The target was a Tat pathway signal sequence domain protein from Rhizobiaceae.

Target sequence: MTYFSRFAFAACVALVTAGAARAQDAAAPAGLSIELNEIAPSEKGCKLTFVAGNALAHSLSKVSFEFVLFDQKGLVERMAVLDFRDLPAGKTKVRQFDLPGTKCEAVKSLLINDAPTCVGEGVDKSACMTDLKTGSKSAVELKG

Starting binder sequence: DEVDEDELYDFLKRQARAYLKNGHENPEAITEEHFISVYYAEFGEELEGAEAERYFAQFKAVFEELKAQ

Modelled complex:
């Protein structure tokens, strides 16, 4: 028992030092970020609130995303293209959408399937989906 | 009032892509009844009979096509 304890302490100290030197991660590639900030019932359906950020070097004059709603069984319930309008480079915007006829409790998760519109000076058509980051502050997951 | 072939193919492809991105490997879990419901949500039209069977078969073919890519 005492032999292994002393040997283990020495090995742990060495590993900690080596591990600390390797804690540096490469910077994440620059892209858009979309966070589902809130999902809440509305008078006619379900209101979605997103926080959208643009970490690209270029402003977007128009961007839209196709969202797919999955039900509690993991099946597609509906697909909707949501217009996020402009997203200036380095800026964060709040975007809200009301989905008529959708019950919020029926939605298990959201997926960003595509970006049908992705427009800006010097912006390649694929830029809105490339390295896209997604997250959620709600119980409903957002994938991309 | 009829959805044209390009519109239909685009819808089938978008839906299949969504399932694949969400980790669904097998279209057999998706029933014709469920497919009809999603079609109604997209186009506001209810599929029935032979047309429903044909479009659902086409969806399954598109699913396999995308899966092979």

Nothing was measured in the lab: every structure was computed, and each swap's effect was judged from the modelled interface.

## Candidate 1

With phenylalanine in place of the binder's Tyr19 and leucine in place of Lys21, the design was predicted to bind far worse. Both first-helix residues had combined packing with hydrogen bonds to target backbone: Tyr19 to Val76, Lys21 to Ile112 and Gly144. Neither new side chain could make those bonds, a possible reason why no reliable complex emerged.

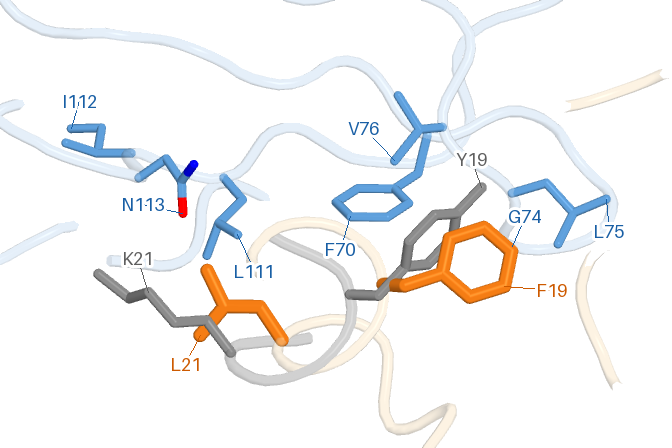
Phe19 and Leu21 overlaid on the parent's pose near target Val76 and Ile112, with old side chains gray, new ones orange and target residues blue. Only one of the repeated predictions is pictured each time, with dashes for its possible hydrogen bonds; some don't hold up in repeat predictions, and the text doesn't count them.

## Candidate 2

Isoleucine in place of Phe11, proline in place of Asn22 and leucine in place of Ala29 made predicted binding much worse, with no dependable pose. Phe11 had rested on the target's Met79, and Asn22 had hydrogen-bonded to its Lys143. Proline may also have distorted the first helix.

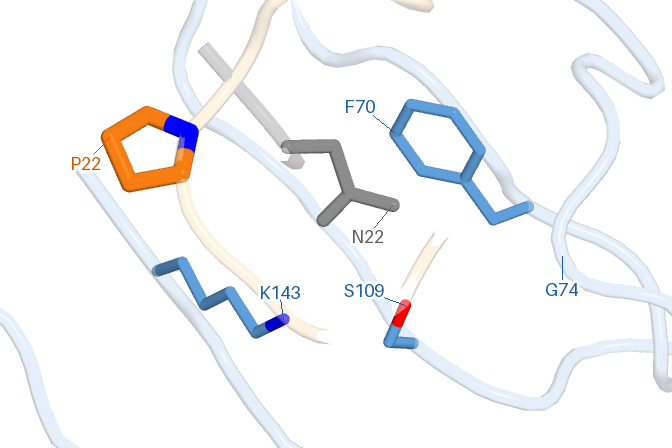
Pro22 overlaid on the parent's pose near target Phe70 and Lys143.

## Candidate 3

This candidate carried leucine in place of Asn22, lysine in place of His34 and leucine in place of Glu42, and was predicted to bind far worse. Lys34, on the second helix, gained salt bridges to the target's Asp71 and Glu77 but lost histidine's hydrogen bond to the Val76 backbone. Leu22 gave up the bond to target Lys143, and several first-helix contacts disappeared.

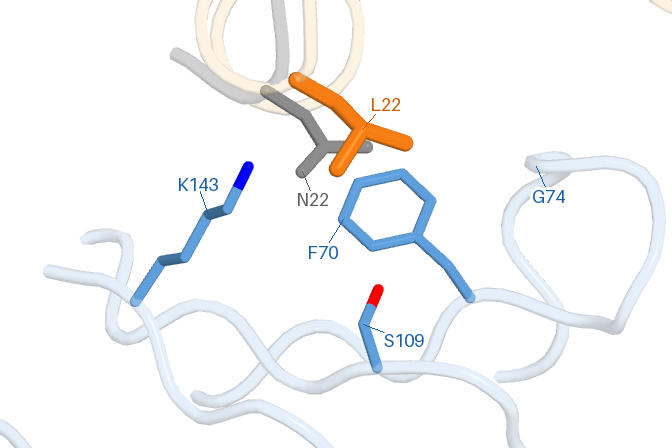
Leu22 beside target Phe70, Gly74 and Lys143.

## Candidate 4

Asparagine in place of Arg14, with valine in place of His34, was also predicted to bind much worse. Arginine had formed a salt bridge with the target's Glu66 and lain against Met79; the shorter, neutral asparagine hydrogen-bonded to Glu66 and missed Met79. Val34 still touched target Leu75 but could not bond to the Val76 backbone.

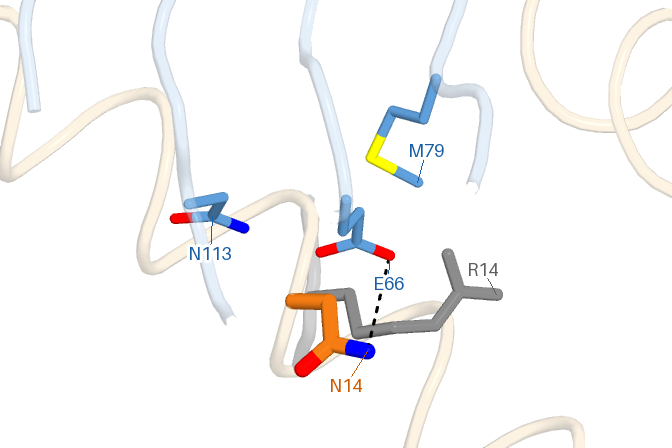
Asn14 with target Glu66, Met79 and Asn113.

## Candidate 5

Predicted binding fell steeply with glutamate in place of Arg14, arginine in place of Lys21 and valine in place of Asn22. No trustworthy pose was available to inspect, but the first swap put a negative charge where the target's Glu66 had met a positive one, making repulsion plausible.

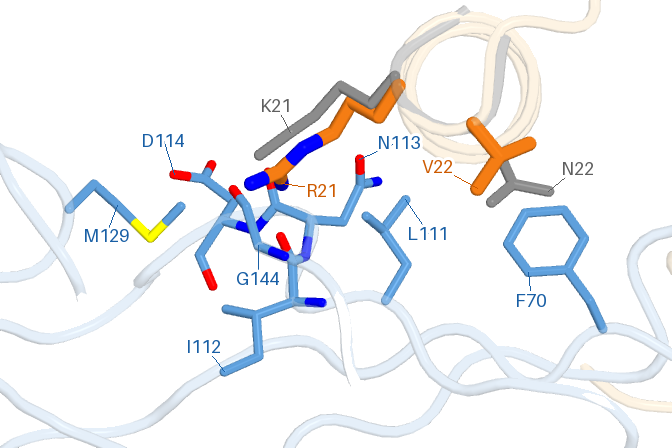
Val22 and Arg21 overlaid on the parent's pose near target Phe70, Leu111 and Gly144.

## Candidate 6

Histidine in place of Ala18 and isoleucine in place of Ala29 gave a design predicted to bind far worse, again without a settled pose. Ala18 had sat against the target's Val68, its backbone bonded to Asn113, so a ring there probably lacked room. Ala29, in a loop, had only grazed target Leu75.

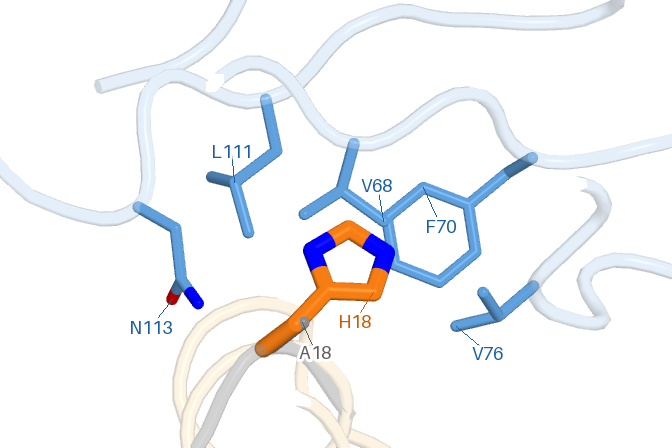
His18 overlaid on the parent's pose near target Val68 and Asn113.

## Candidate 7

With methionine in place of both Arg17 and Tyr19, predicted binding was much worse. Arg17 had hydrogen-bonded to the target's Asn113 backbone, while Tyr19 had covered Phe70, Leu75 and Val76. The methionines made neither residue's hydrogen bond and hardly reached the target. The binder's Lys21 also traded its two backbone partners for target Asn113.

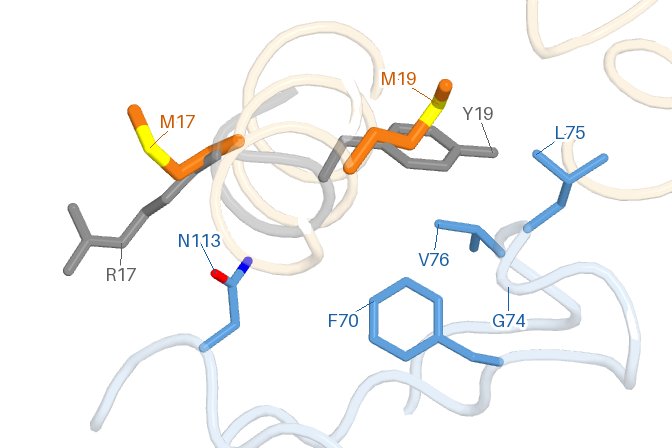
Met19 and Met17 near target Phe70, Val76 and Asn113.

## Candidate 8

Leucine in place of Gln15 and lysine in place of Arg17 gave a design predicted to bind better. Lys17 kept arginine's contacts with the target's Asn113 and added a salt bridge to Asp114. Leu15 offered nonpolar carbon to target Val76, where a polar glutamine had spanned Val76 and Met79. Either swap could have helped, and both entered the parent sequence.

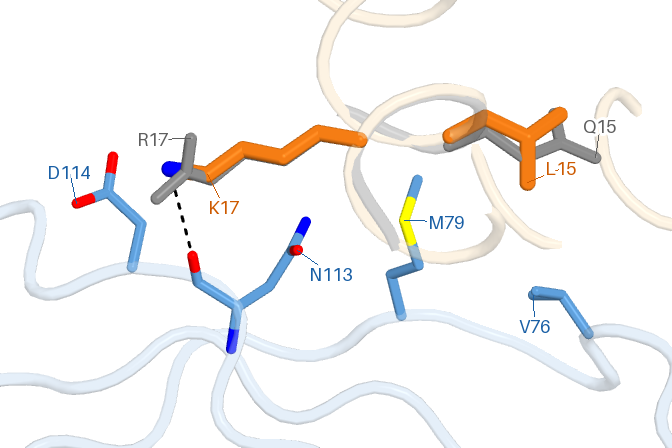
Lys17 and Leu15 with target Asn113, Asp114, Val76 and Met79.

## Candidate 9

Serine in place of Leu15, glutamate in place of Lys21 and methionine in place of Asn22 were together predicted to bind far worse. Ser15 touched the target's Met79 instead of Val76. Glu21 stayed against target Leu111 but, unable to donate hydrogen bonds, lost those to Ile112 and Gly144. Broader packing by Met22 apparently did not compensate.

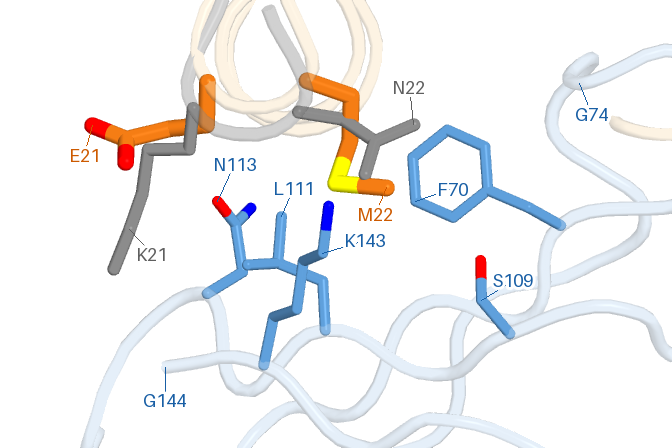
Met22 and Glu21 near target Phe70, Leu111 and Gly144.

## Candidate 10

Glutamine in place of Arg14, with valine in place of both Ala18 and Ala29, left predicted binding much worse and the pose uncertain. Glutamine could not preserve the salt bridge to the target's Glu66, and a branched side chain at 18 may have crowded target Val68.

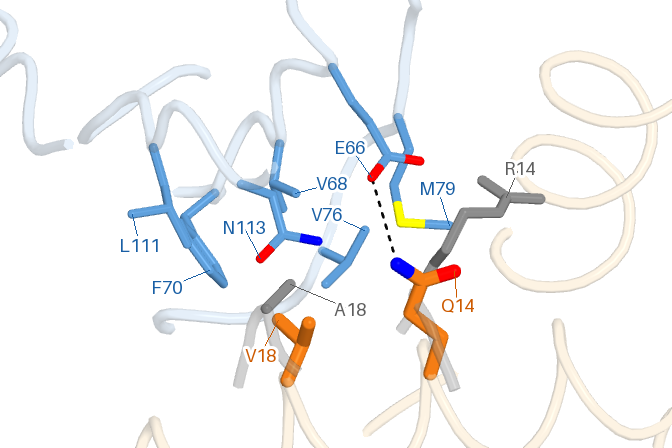
Val18 and Gln14 near target Val68, Glu66 and Met79.

## Candidate 11

This design had phenylalanine in place of Leu15, arginine in place of Lys17 and glycine in place of Ala18; it was predicted to bind far worse. Phe15 reached the target's Val76 and Met79, and Arg17 paired with Glu66 and Asp114, though without the Asn113 backbone bond. Gly18 lost the contact with target Val68 and may have loosened the helix.

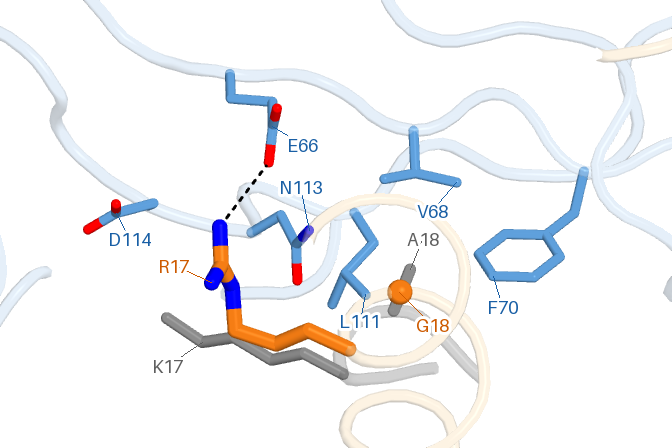
Gly18 and Arg17 with target Val68, Glu66 and Asp114.

## Candidate 12

Methionine in place of Leu15, asparagine in place of His34 and leucine in place of Val38 left predicted binding about the same. Asn34 preserved the hydrogen bond to the target's Val76 backbone, and Leu38 lay against Val76 as valine had, while Met15 only brushed Met79. The parent sequence was kept.

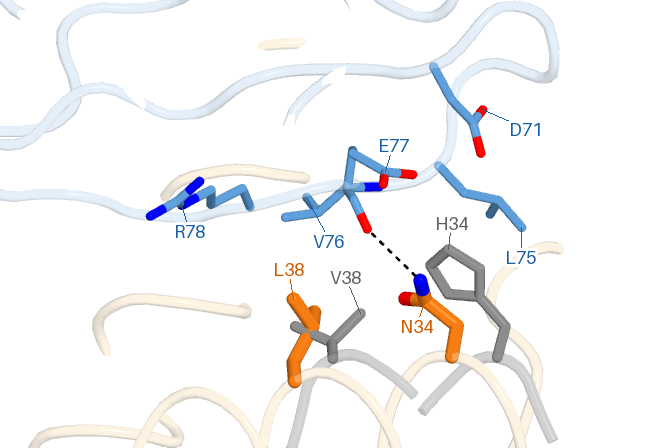
Asn34 and Leu38 beside target Leu75 and Val76.

## Candidate 13

With threonine in place of Ile30 and isoleucine in place of His34, the binder was predicted to bind worse. Loop position 30 skimmed the target's Leu75 either way. Ile34 retained packing on Leu75 but lost both the packing and the hydrogen bond at Val76, the likelier cause.

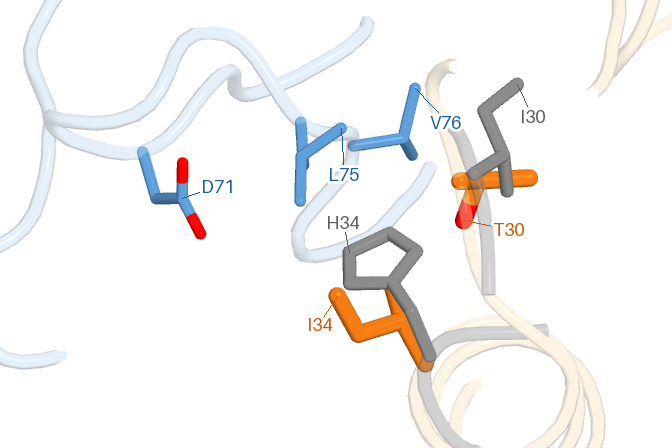
Ile34 and Thr30 near target Leu75 and Val76.

## Candidate 14

Predicted binding was worse for asparagine in place of Arg14, valine in place of Ala29 and isoleucine in place of Ala41. Ile41 gained packing on the target's Arg78, and Val29 remained peripheral. Asn14 kept touching target Met79 this time but again lacked the Glu66 salt bridge, suggesting that the charge mattered.

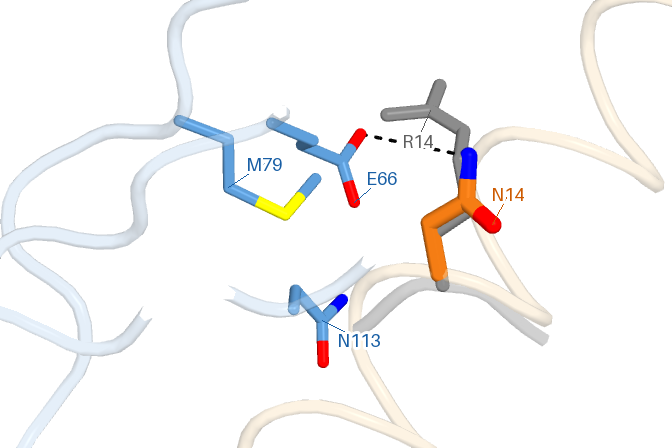
Asn14 beside target Glu66, Met79 and Asn113.

## Candidate 15

Alanine in place of Phe11 and glutamate in place of Ala18 were predicted to bind far worse, and no convincing complex formed. One swap removed the ring that had lain on the target's Met79; the other brought bulk and charge to the spot facing nonpolar Val68.

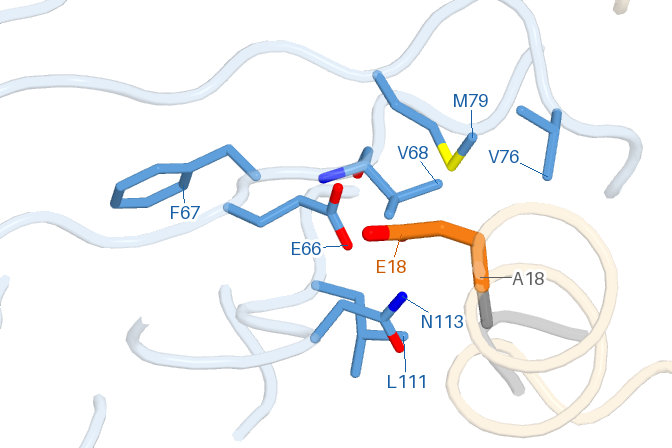
Glu18 overlaid on the parent's pose near target Glu66 and Val68.

## Candidate 16

Phenylalanine in place of Tyr19, now with glutamine in place of Glu42, was predicted to bind much worse. Position 42 remained marginal, just reaching the target's Met79. Phe19 still met Leu75 and Val76 on the target but lost Phe70 and the Val76 backbone bond, pointing to the missing hydroxyl as the probable cause.

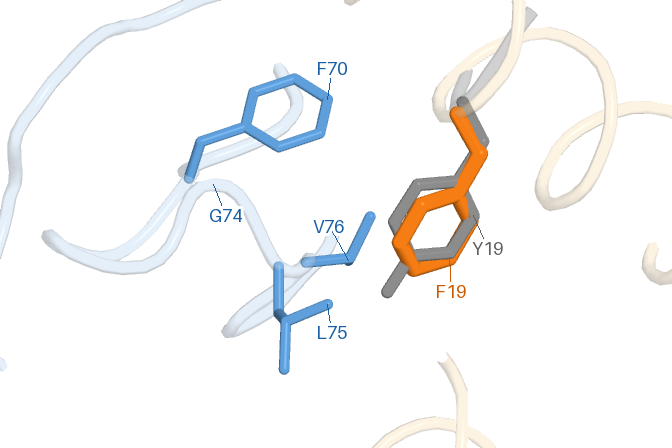
Phe19 with target Phe70, Leu75 and Val76.

## Candidate 17

The binder with asparagine in place of His34, lysine in place of Tyr55 and glutamate in place of Gln58 was predicted to bind better. Asn34 kept the target's Leu75 contact and Val76 backbone bond, while positions 55 and 58, on the third helix, made no lasting target contact. The contacts did not explain the gain, and Asn34 had already appeared in a candidate that showed none. All three swaps joined the parent sequence.

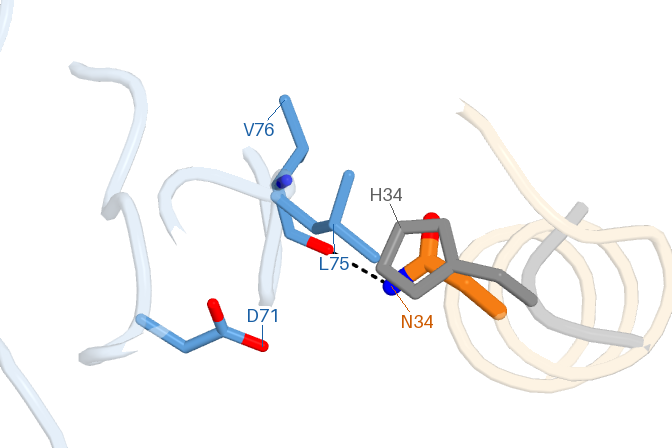
Asn34 near target Asp71, Leu75 and Val76.

## Candidate 18

Valine in place of both His24 and Pro27, plus lysine in place of Ala29, made little difference to predicted binding. Val24 lost histidine's hydrogen bond to the target's Gly74 backbone, and the other two loop positions had little or no contact. The loop seemed tolerant, and the swaps were not retained.

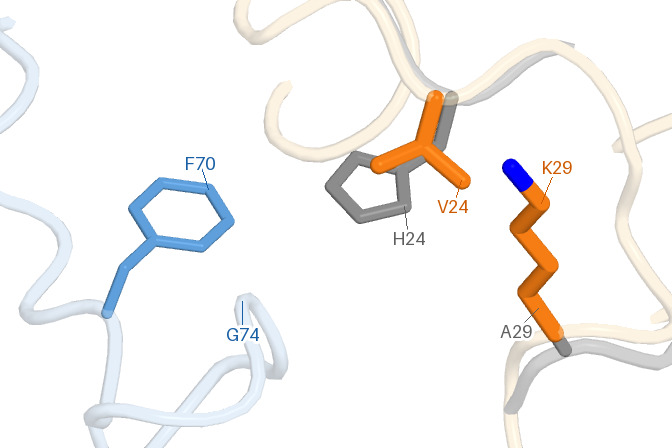
Val24 and Lys29 with target Phe70 and Gly74.

## Candidate 19

Predicted binding was essentially unchanged with alanine in place of Asn22, aspartate in place of Asn26 and lysine in place of Tyr40. Ala22 still touched the target's Phe70 without bonding to Lys143, so that bond appeared dispensable. Positions 26 and 40 had no persistent target contact, and the parent sequence stood.

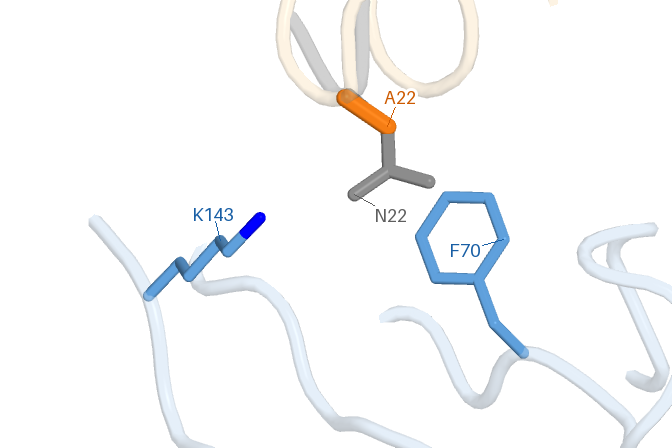
Ala22 beside target Phe70 and Lys143.

## What the predictions favored

Candidate 17 was the best overall, carrying Leu15, Lys17, Asn34, Lys55 and Glu58. It had a confidently modelled interface and was predicted to bind better than the starting design.

Final binder sequence: DEVDEDELYDFLKRLAKAYLKNGHENPEAITEENFISVYYAEFGEELEGAEAERKFAEFKAVFEELKAQ

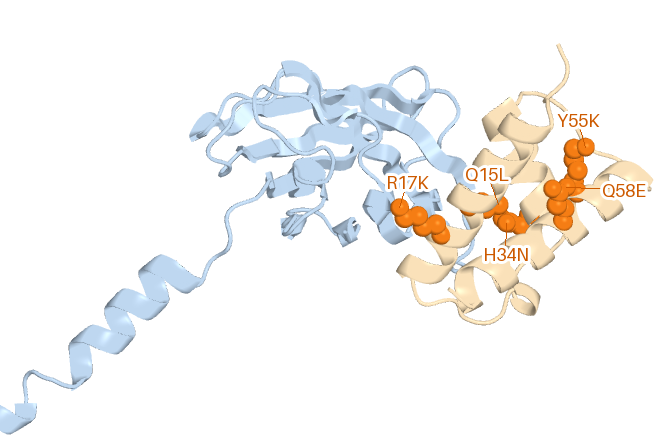
The final complex, with the target pale blue, the binder pale orange and side chains that differ from the start as orange spheres.

Because swaps always came in groups, the preferences at single positions were inferences. The predictions favored a first helix that covered the target's nonpolar strand residues while hydrogen-bonding to its exposed backbone. On the binder, that meant arginine at 14 for target Glu66, lysine at 17 for Asn113 and Asp114, alanine at 18 against Val68, and lysine at 21 for Ile112 and Gly144. Binder Phe11 and Leu15 supplied nonpolar cover for target Met79 and Val76, with Val38 also on Val76. Tyrosine at 19 and asparagine or histidine at 34 both bonded to the backbone of that valine.

The predictions disfavored removing the charge at 14, anything larger or smaller than alanine at 18, and losing the backbone hydrogen bonds from 19, 21 or 34, even when new contacts appeared elsewhere. There was more latitude in the loop after the first helix, and at position 22, where alanine was tolerated.